The target is a polymerase beta nucleotidyltransferase domain-containing protein from Candidatus Berkelbacteria.

Target sequence, possibly one domain of the protein: MNLSQIKKKVIPILKSRQIAKAAIFGSYADRSSNKQSDIDILIDFGKNKHKKSLLDLIGLEQELTDATQTKVDLITYGSIYPPLKETIAKQQKTIL

Starting nanobody, numbered sequentially along the chain: QVQLQESGGGLVQPGGSLRLSCAASGFTLSDYDTGWFRQAPGKEREFVAASSGSGDSTNYADSVKGRFTISTDNAKNTVYLQMNSLNSGDTAVYYCAAAREDEYYRYKRNYLVYWGQGTQVTVSS

Predicted structure:
């Protein structure tokens, strides 16, 4: 599955969950992915973040995994390991 | 031993009500975000409802909003799901879940999630 195919499956779900910002990073962003690669997605709940729990994140991750039939590893901007923030920011491909 | 145990499932007619309970042992439930997921036959497990550990917010899947209510009793270390106006689309195994932040791994802060064993809810057509 290429980046374009991933975006087609992922973006409608993110919009239905009112996600403010999203980007792909990791192997799908730098085109090094294979069949075993997770889809790494960075999201921001925006103004809705105070209404959301970890279980909302887990539920969205499961929905995206089902839609893409590939394991999705979903993180928020606030959960990025701080020493890697710049690396991920340079690599990421904005999708929403 | 950390455990979540659901109860209260069963067979119900359309329009009926059930209350699910999930008792936690081995940890303090109020330190975790808590919630309910469900899995219908042949489908992936889906989000139903959640309550933040701080108690500041609750959230519901659109398909259950207005019909289901999540609540907690910290003295009993238990989370509940009140399900009203049930229909055949609500037939599923219902799982209790509890989650909190964990340590960093690679590029992110991980989370720790515990799942219950599941309780069957069947709404007869």
């Amino acid at each position: 599955m290429n980046l374009s195919q991933i975006k087609k499956k992922v973006i409608p779900i993110l919009k239905s969950r009112q996600i403010a910002k999203a980007a792909i990073f990791g192997s799908y962003a730098d085109r090094s992915s294979n069949k075993q690669s997770d889809i790494d997605i960075l999201i921001d709940f925006g103004k809705n973040k105070h209404k959301k729990s970890l279980l909302d994140l887990i539920g969205l991750e499961q929905e995206l995994t089902d839609a893409t039939q590939t394991k999705v590893d979903l993180i928020t901007y606030g959960s990025i390991y701080p020493p890697l923030k710049e690396t991920i920011a340079k690599q990421q491909k904005t999708i929403l | 031993q950390v455990q979540l145990q659901e109860s209260g499932g069963g067979l119900v007619q359309p329009g009926g009500s059930l209350r699910l309970s999930c008792a936690a042992s081995g940890f303090t439930l109020s330190d975790y975000d808590t919630g309910w997921f469900r899995q219908a036959p042949g489908k992936e497990r889906e989000f139903v409802a959640a309550s933040s550990g701080s108690g500041d917010s609750t959230n519901y899947a659109d398909s259950v909003k207005g019909r289901f209510t999540i609540s907690t009793d910290n003295a009993k270390n238990t989370v509940y799901l009140q399900m009203n106006s049930l229909n055949s689309g609500d037939t599923a195994v219902y799982y209790c879940a509890a989650a909190r932040e964990d340590e960093y791994y690679r590029y992110k802060r991980n989370y720790l999630v515990y799942w219950g064993q599941g309780t069957q809810v069947t709404v007869s057509s």

Every structure and outcome here is a computed prediction, and none is a laboratory measurement.

Trial 1 makes the mutation A50F in the binder's CDR2, where the alanine rests against target L55. The predicted effect is strongly negative, and the model can no longer place the binder with confidence. Binder F37, F47, A97 and A99 already surround L55, so there is probably no room for another ring, however well its hydrophobic character suits a leucine.

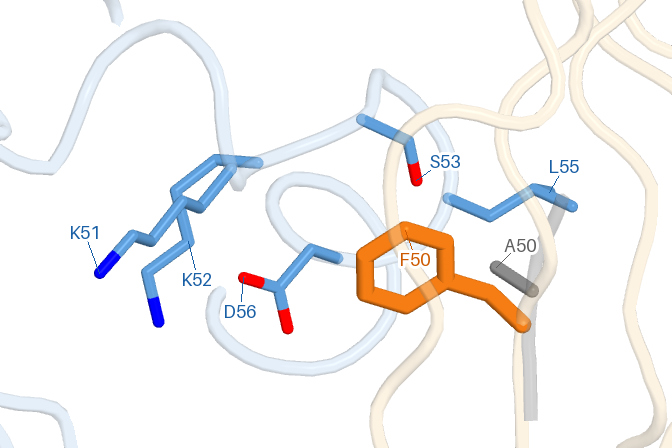
Close-up of A50F near target K51, S53, L55 and D56, with the old side chain in gray, the new one in orange and target residues in blue. Only one of the repeated predictions is pictured each time, with dashes for its possible hydrogen bonds; the discussion ignores those that don't recur across predictions.

Trial 2 tries L112F in CDR3, at a leucine that has no consistent contact with the target. The variant comes out far behind the starting design in the prediction, with no reliable binding arrangement. The contacts do not explain this, though the leucine may help hold the loop in shape.

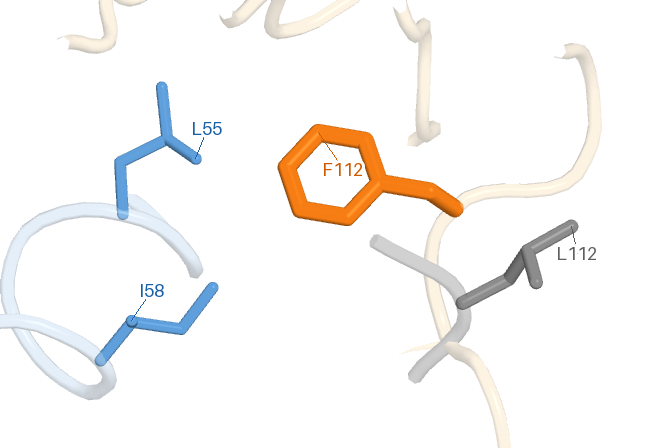
Close-up of L112F with target L55 and I58.

Trial 3 combines G35L/Y111F. Binder G35, in CDR1, only grazes target L55, while Y111, in CDR3, lies against target L54 and I58 and hydrogen-bonds to E61. The pair is expected to hurt badly, and the binder's placement becomes uncertain. Leucine could crowd L55, and phenylalanine lacks the hydroxyl that would bond to E61, but the two effects cannot be separated.

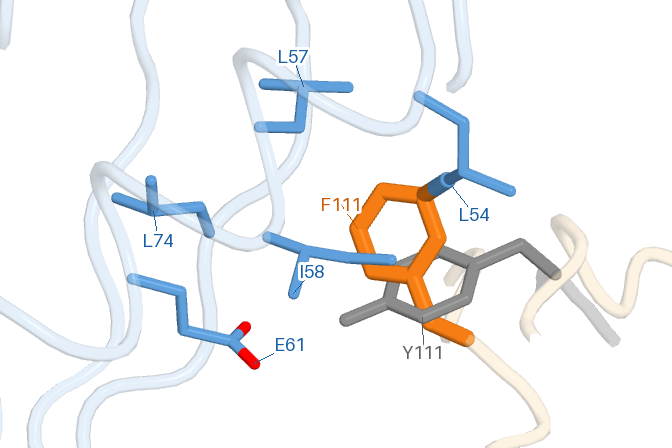
Close-up of Y111F with target L54, L57, I58, E61 and L74.

Trial 4 pairs N59L/Y111F. Binder N59, in CDR2, touches and hydrogen-bonds to target D56, and Y111 has its contacts with target L54, I58 and E61. This design falls far behind in the prediction. Binder L59 still touches D56, and F111 meets target L54, L57 and I58, but both hydrogen bonds are gone. Binder S57 also loses target K51, and R109 stops leaning on target S79. Nonpolar groups probably make poor partners for the two carboxylates, although neither mutation can be blamed alone.

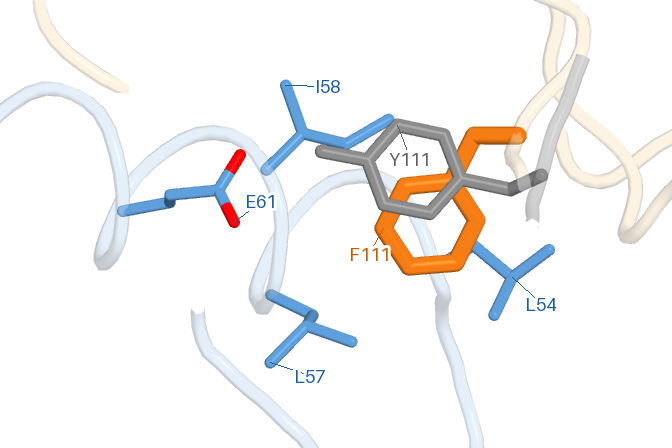
Close-up of Y111F with target L54, L57, I58 and E61.

Trial 5 reverses a charge with R106E, at a CDR3 arginine that merely brushes target Y81 and L84. The predicted effect is about neutral, and the mutation is not kept. The glutamate brushes the same residues, while binder Y111 loses contact with target L54. Position 106 seems too peripheral for its charge to matter much.

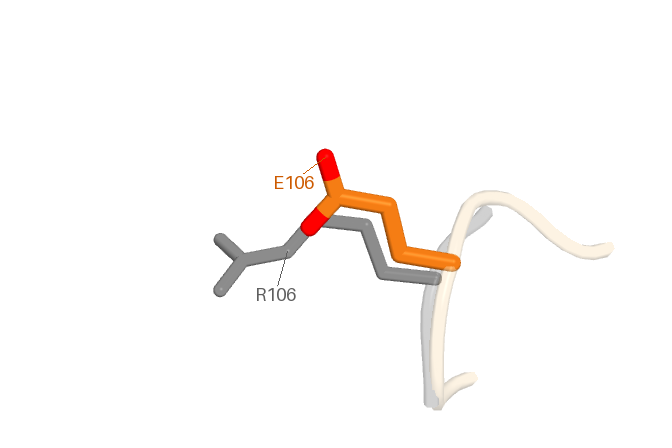
Close-up of R106E, with no target residue near enough to be drawn.

In trial 6 the mutation is A99L, at a CDR3 alanine nestled against target L54 and L55. It is expected to hurt greatly, and the model finds no convincing complex. As at position 50, the small side chain probably leaves space that the target's own leucines need.

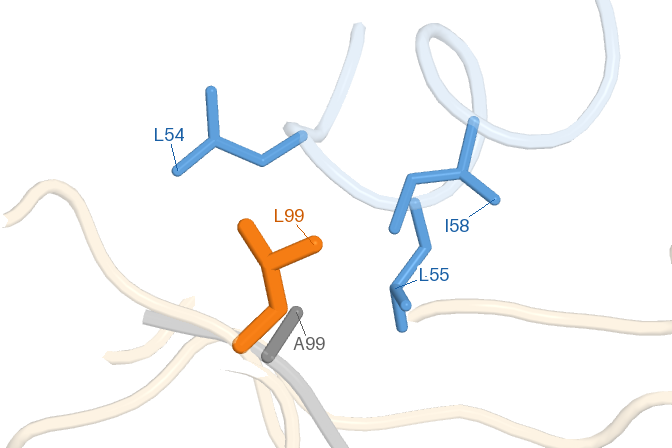
Close-up of A99L with target L54, L55 and I58.

Trial 7 makes D33G/R106K. Binder D33, in CDR1, sits against target S53 and hydrogen-bonds to the backbone of L54, whereas R106 has only glancing contact with target Y81 and L84. The predicted effect is large and negative. Binder G33 just skims target L55, and F47, A50 and A97 all lose their hold on that leucine. Binder K106 stays peripheral, and K108 adds close contact with target D73. Since position 106 tolerates even a charge reversal, D33G is the likelier cause, perhaps because the aspartate's backbone bond positions the target helix carrying L55.

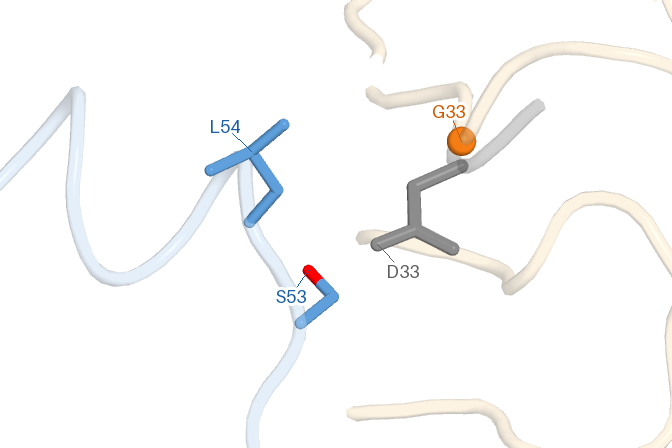
Close-up of D33G with target S53 and L54.

Trial 8 tests A99V/Y111F, changing the binder alanine beside target L54 and L55 and the tyrosine that meets target L54, I58 and E61. The prediction puts it far behind, without a trustworthy placement. Even valine may be too bulky at 99, but the missing hydroxyl at 111 could equally be responsible.

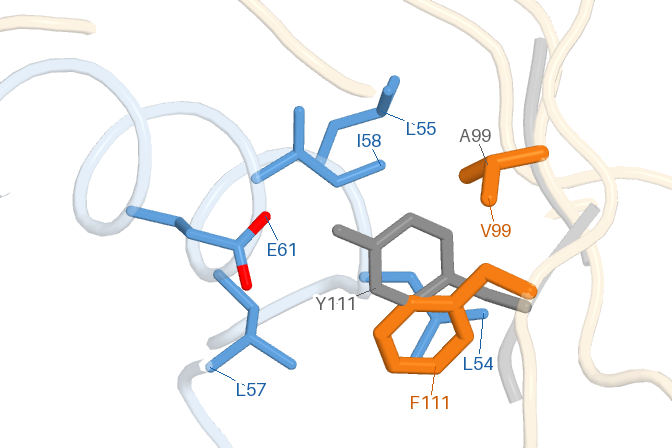
Close-up of A99V/Y111F with target L54, L55, L57, I58 and E61.

Trial 9 brings A99M/Y107I. Binder A99 touches target L54 and L55. Y107, in CDR3, lies against target F25 and I75, hydrogen-bonds to D40 and D73, and makes a backbone-to-backbone hydrogen bond with Y81. Together the mutations are expected to hurt severely, and no dependable complex emerges. Methionine may overfill position 99, while isoleucine offers neither tyrosine's flat ring nor its hydroxyl. Either change could account for the result.

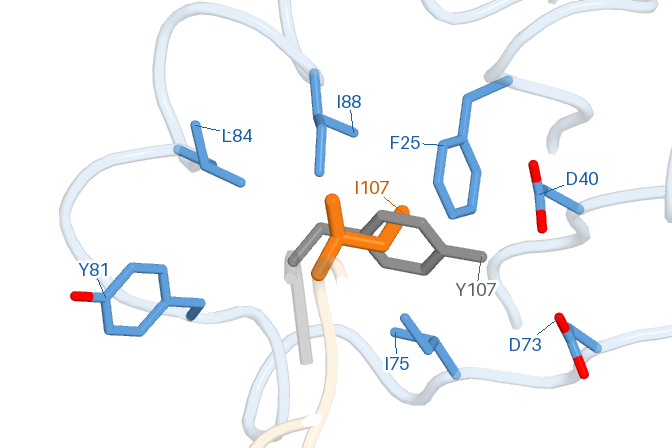
Close-up of Y107I with target F25, D40, D73, I75, Y81, L84 and I88.

Trial 10 introduces T34V/R109S. Binder T34, in CDR1, is at the fringe of target L55, and R109, in CDR3, leans on target S79 and bonds to it backbone to backbone. The variant comes out about level in the prediction and is set aside. Binder V34 stays at the fringe, and S109 touches target I75 instead of S79. Binder Y105 takes over target Y81 and P82 from Y104, and K108 takes over target F25 from Y107. The loop appears to trade contacts for others of similar worth.

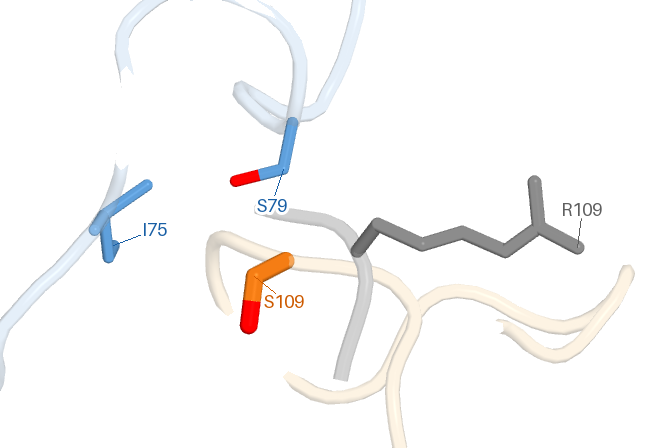
Close-up of R109S with target I75 and S79.

Trial 11 makes Y104K, replacing the CDR3 tyrosine that rests on target Y81 and P82. The predicted effect is negative. The lysine finds no lasting partner, and binder Y107 loses target F25 along with its bonds to D40 and D73, although R109 gains target L57. A ring probably suits this tyrosine and proline surface better than a flexible, charged chain does, and it may steady the rest of the loop.

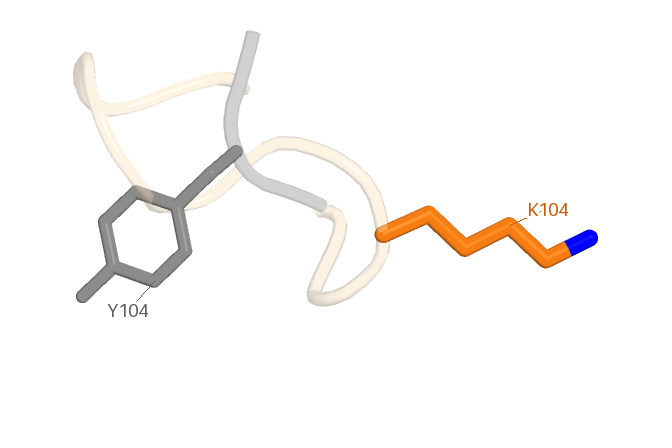
Close-up of Y104K, with the old binder laid onto the new pose and no target residue near enough to be drawn.

Trial 12 combines K108H/Y111R in CDR3. Binder K108 forms a salt bridge with target D73 and touches I75, while Y111 meets target L54 and I58 and hydrogen-bonds to E61. The variant comes out ahead in the prediction and becomes the best design so far, so both mutations carry forward.

Binder H108 hydrogen-bonds to target D73 and fits against D73 and I75. R111 runs along target L54 and L57, forms a salt bridge with E61 and hydrogen-bonds to the backbone of L74. Binder E101 gains target L54. Y107 gives up target I75 and its bonds to D40 and D73, and settles against D40 and L84. Arginine plausibly suits this site because its carbon chain can cover leucines while its charged tip serves polar partners, but the credit belongs to the pair.

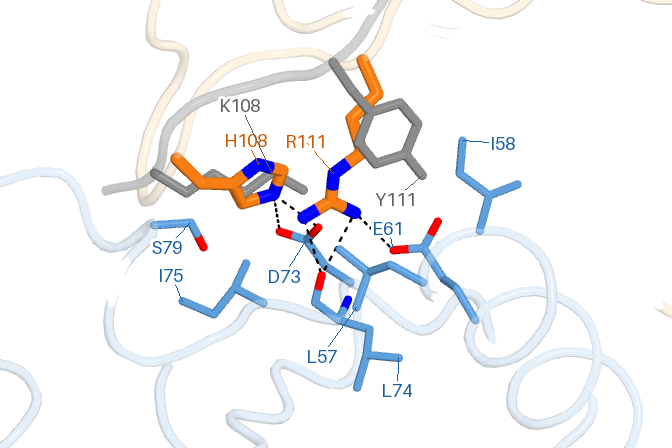
Close-up of K108H/Y111R with target L57, I58, E61, D73, L74, I75 and S79.

Trial 13 tries D33F/G35A. Binder D33 touches target S53 and L54 and bonds to the L54 backbone, and G35 lightly contacts target L55. Against the best design so far, the predicted effect is strongly negative, and the model cannot settle on a placement. Phenylalanine cannot make the aspartate's hydrogen bond, and added bulk at either position may crowd the target helix.

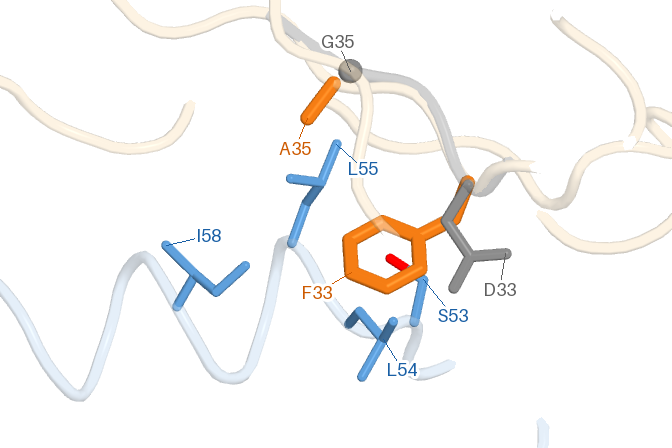
Close-up of D33F/G35A laid onto the earlier design's pose, with target S53, L54, L55 and I58.

Trial 14 changes two binder tyrosines with Y104F/Y107R. Y104 covers target Y81 and P82, and Y107 now sits among target F25, D40, L84 and I88, with its backbone bonded to Y81. The pair is expected to hurt. Neither new residue keeps a stable contact, binder H108 loses target D73, and A99 loses target L55. Arginine may fit poorly among the mostly hydrophobic neighbors of 107, though a cost from removing the hydroxyl at 104 cannot be excluded.

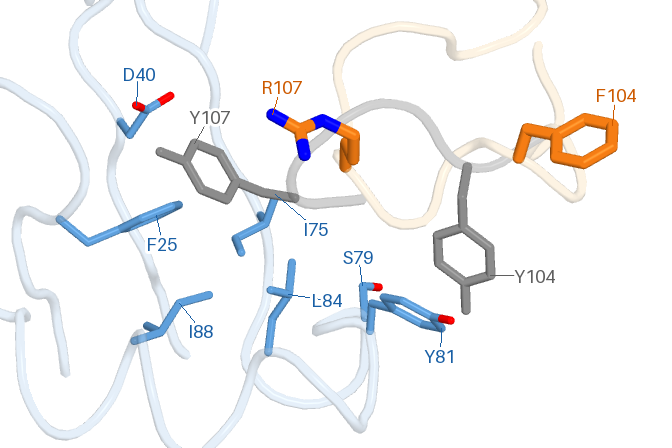
Close-up of Y104F/Y107R with target F25, D40, I75, Y81, L84 and I88.

Trial 15 makes S57N/N59K in CDR2, where S57 touches target K51 and N59 hydrogen-bonds to target D56. It comes out behind in the prediction. Binder N57 makes no persistent contact. K59 does not pair with D56, as its charge might suggest, but meets target K51 and K52 and bonds to the backbone of H50. Binder D33 loses target S53 and its bond to L54, and E44 leaves target D66. These losses suggest that the two mutations together shift how the binder sits.

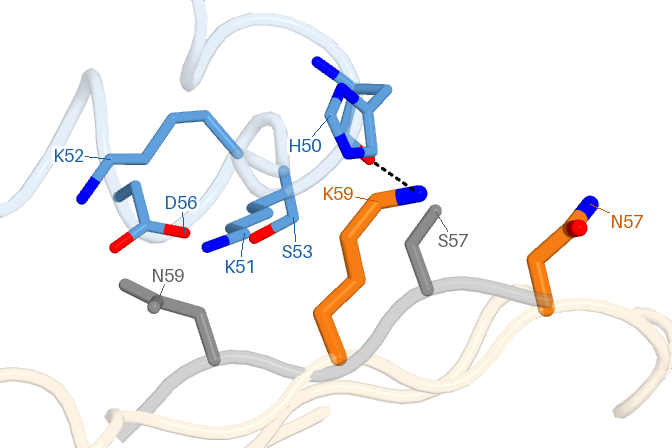
Close-up of S57N/N59K with target H50, K51, K52, S53 and D56.

Trial 16 tests S57K, at the binder serine beside target K51. The predicted effect is positive, and this becomes the best design so far, with K57 added to H108 and R111. The lysine lies along target H50 and K51, and binder N59 gains target K52. Binder A50 loses target L55, and framework residue K65 comes near the like charge of target K51. Charge attraction is an unlikely explanation on this lysine-rich loop, so the gain probably comes from the longer side chain covering more of it.

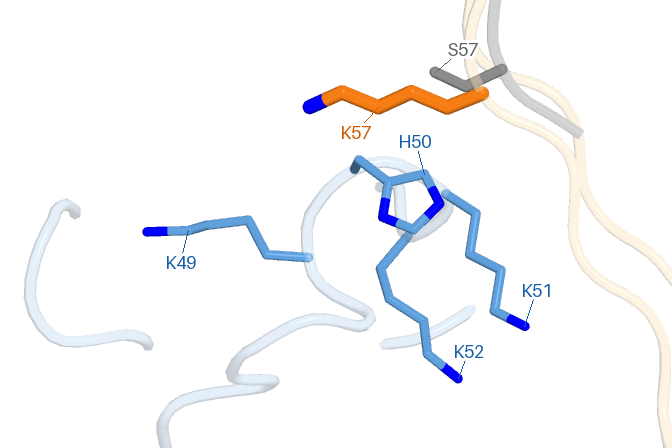
Close-up of S57K with target K49, H50, K51 and K52.

Trial 17 makes Y107E, at the binder tyrosine that contacts target F25, D40, L84 and I88 and bonds to the Y81 backbone. The mutation is expected to hurt. Glutamate keeps F25 and the backbone bond, but loses L84 and I88 and puts a negative charge near D40. Binder R109 regains its backbone bond to target S79 and V113 regains target I58, while N59 loses target K52 and H108 loosens against target D73. Charge repulsion and reduced hydrophobic contact probably outweigh the gains.

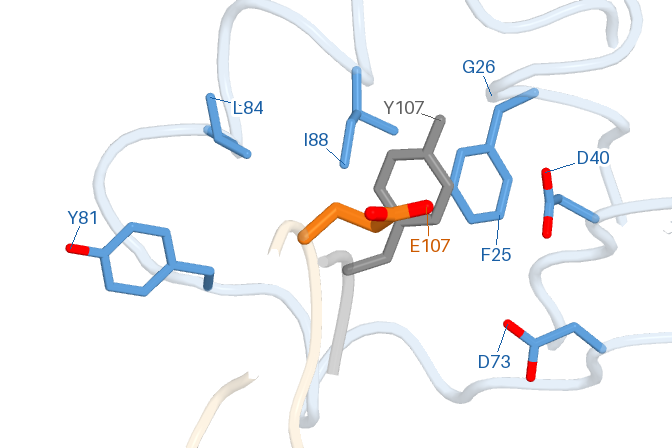
Close-up of Y107E with target F25, G26, D40, D73, Y81, L84 and I88.

Trial 18 trims a methyl group with T58S, at a CDR2 threonine that scarcely reaches target K51. The variant lands behind in the prediction. The serine makes the same faint contact, and neighboring binder N59 loses target K52. The contacts explain little, but the branched threonine may help keep residues 57 and 59 in position.

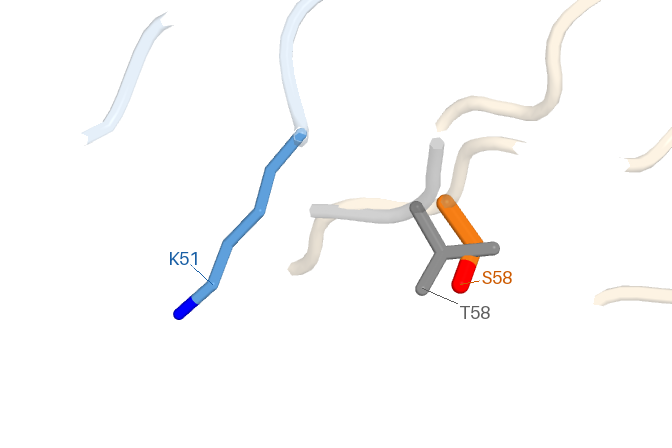
Close-up of T58S with target K51.

Trial 19 makes H108D, at the binder histidine that hydrogen-bonds to target D73 and touches I75. The predicted effect is strongly negative. The aspartate holds no regular contact with the target, although binder A50 regains target L55. Lysine and histidine can both donate a hydrogen bond to D73, whereas aspartate is probably repelled by it and by nearby target D40.

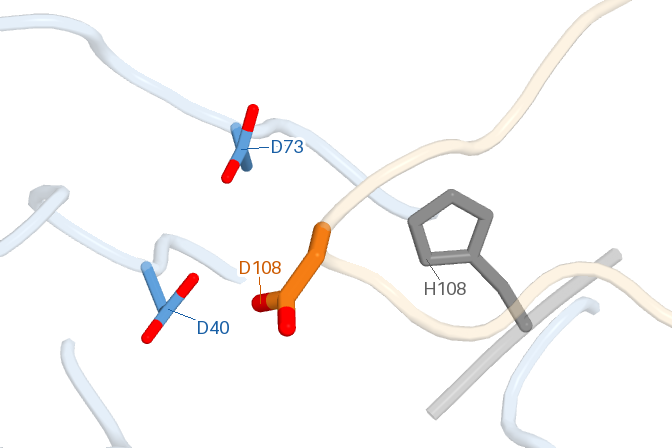
Close-up of H108D, with the old binder laid onto the new pose and target D40 and D73 drawn.

The best design overall is the one from trial 16, carrying S57K/K108H/Y111R. It comes out far ahead of the starting design in the prediction, and its interface is modelled with confidence.

Final sequence: QVQLQESGGGLVQPGGSLRLSCAASGFTLSDYDTGWFRQAPGKEREFVAASSGSGDKTNYADSVKGRFTISTDNAKNTVYLQMNSLNSGDTAVYYCAAAREDEYYRYHRNRLVYWGQGTQVTVSS

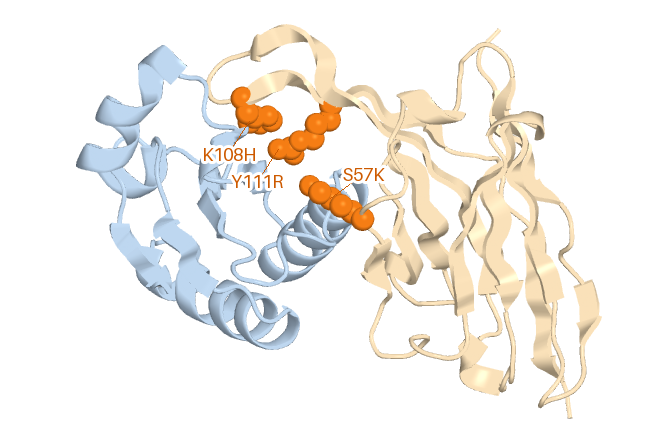
The whole final complex, with the target in pale blue, the binder in pale orange and side chains that differ from the start as orange spheres.

The predictions favor a binder that leaves room for target L54 and L55. Binder F37 and F47 supply the aromatic walls around L55, with small alanines at 50, 97 and 99. Enlarging 50 or 99 is costly, and so are both tested combinations that enlarge G35. Around this core, the favored residues are D33, bonded to the target's L54 backbone, and N59, bonded to target D56.

In CDR3, the predictions favor tyrosine at 104 against target Y81 and P82, and tyrosine at 107 among target F25, L84 and I88. They also favor hydrogen-bond donors facing the target's acids, with H108 at D73 and R111 at E61 as the best pairing tried. In CDR2 they prefer a long lysine at 57 along target H50 and K51, with threonine kept at 58. Position 106 and the 34/109 pair tolerate the changes tried, but little direct contact is no guarantee of freedom, as T58 and L112 show. The changes to avoid are extra bulk around target L55, negative charge at binder 107 or 108, and combinations that strip away the polar groups at 33, 59 or 111.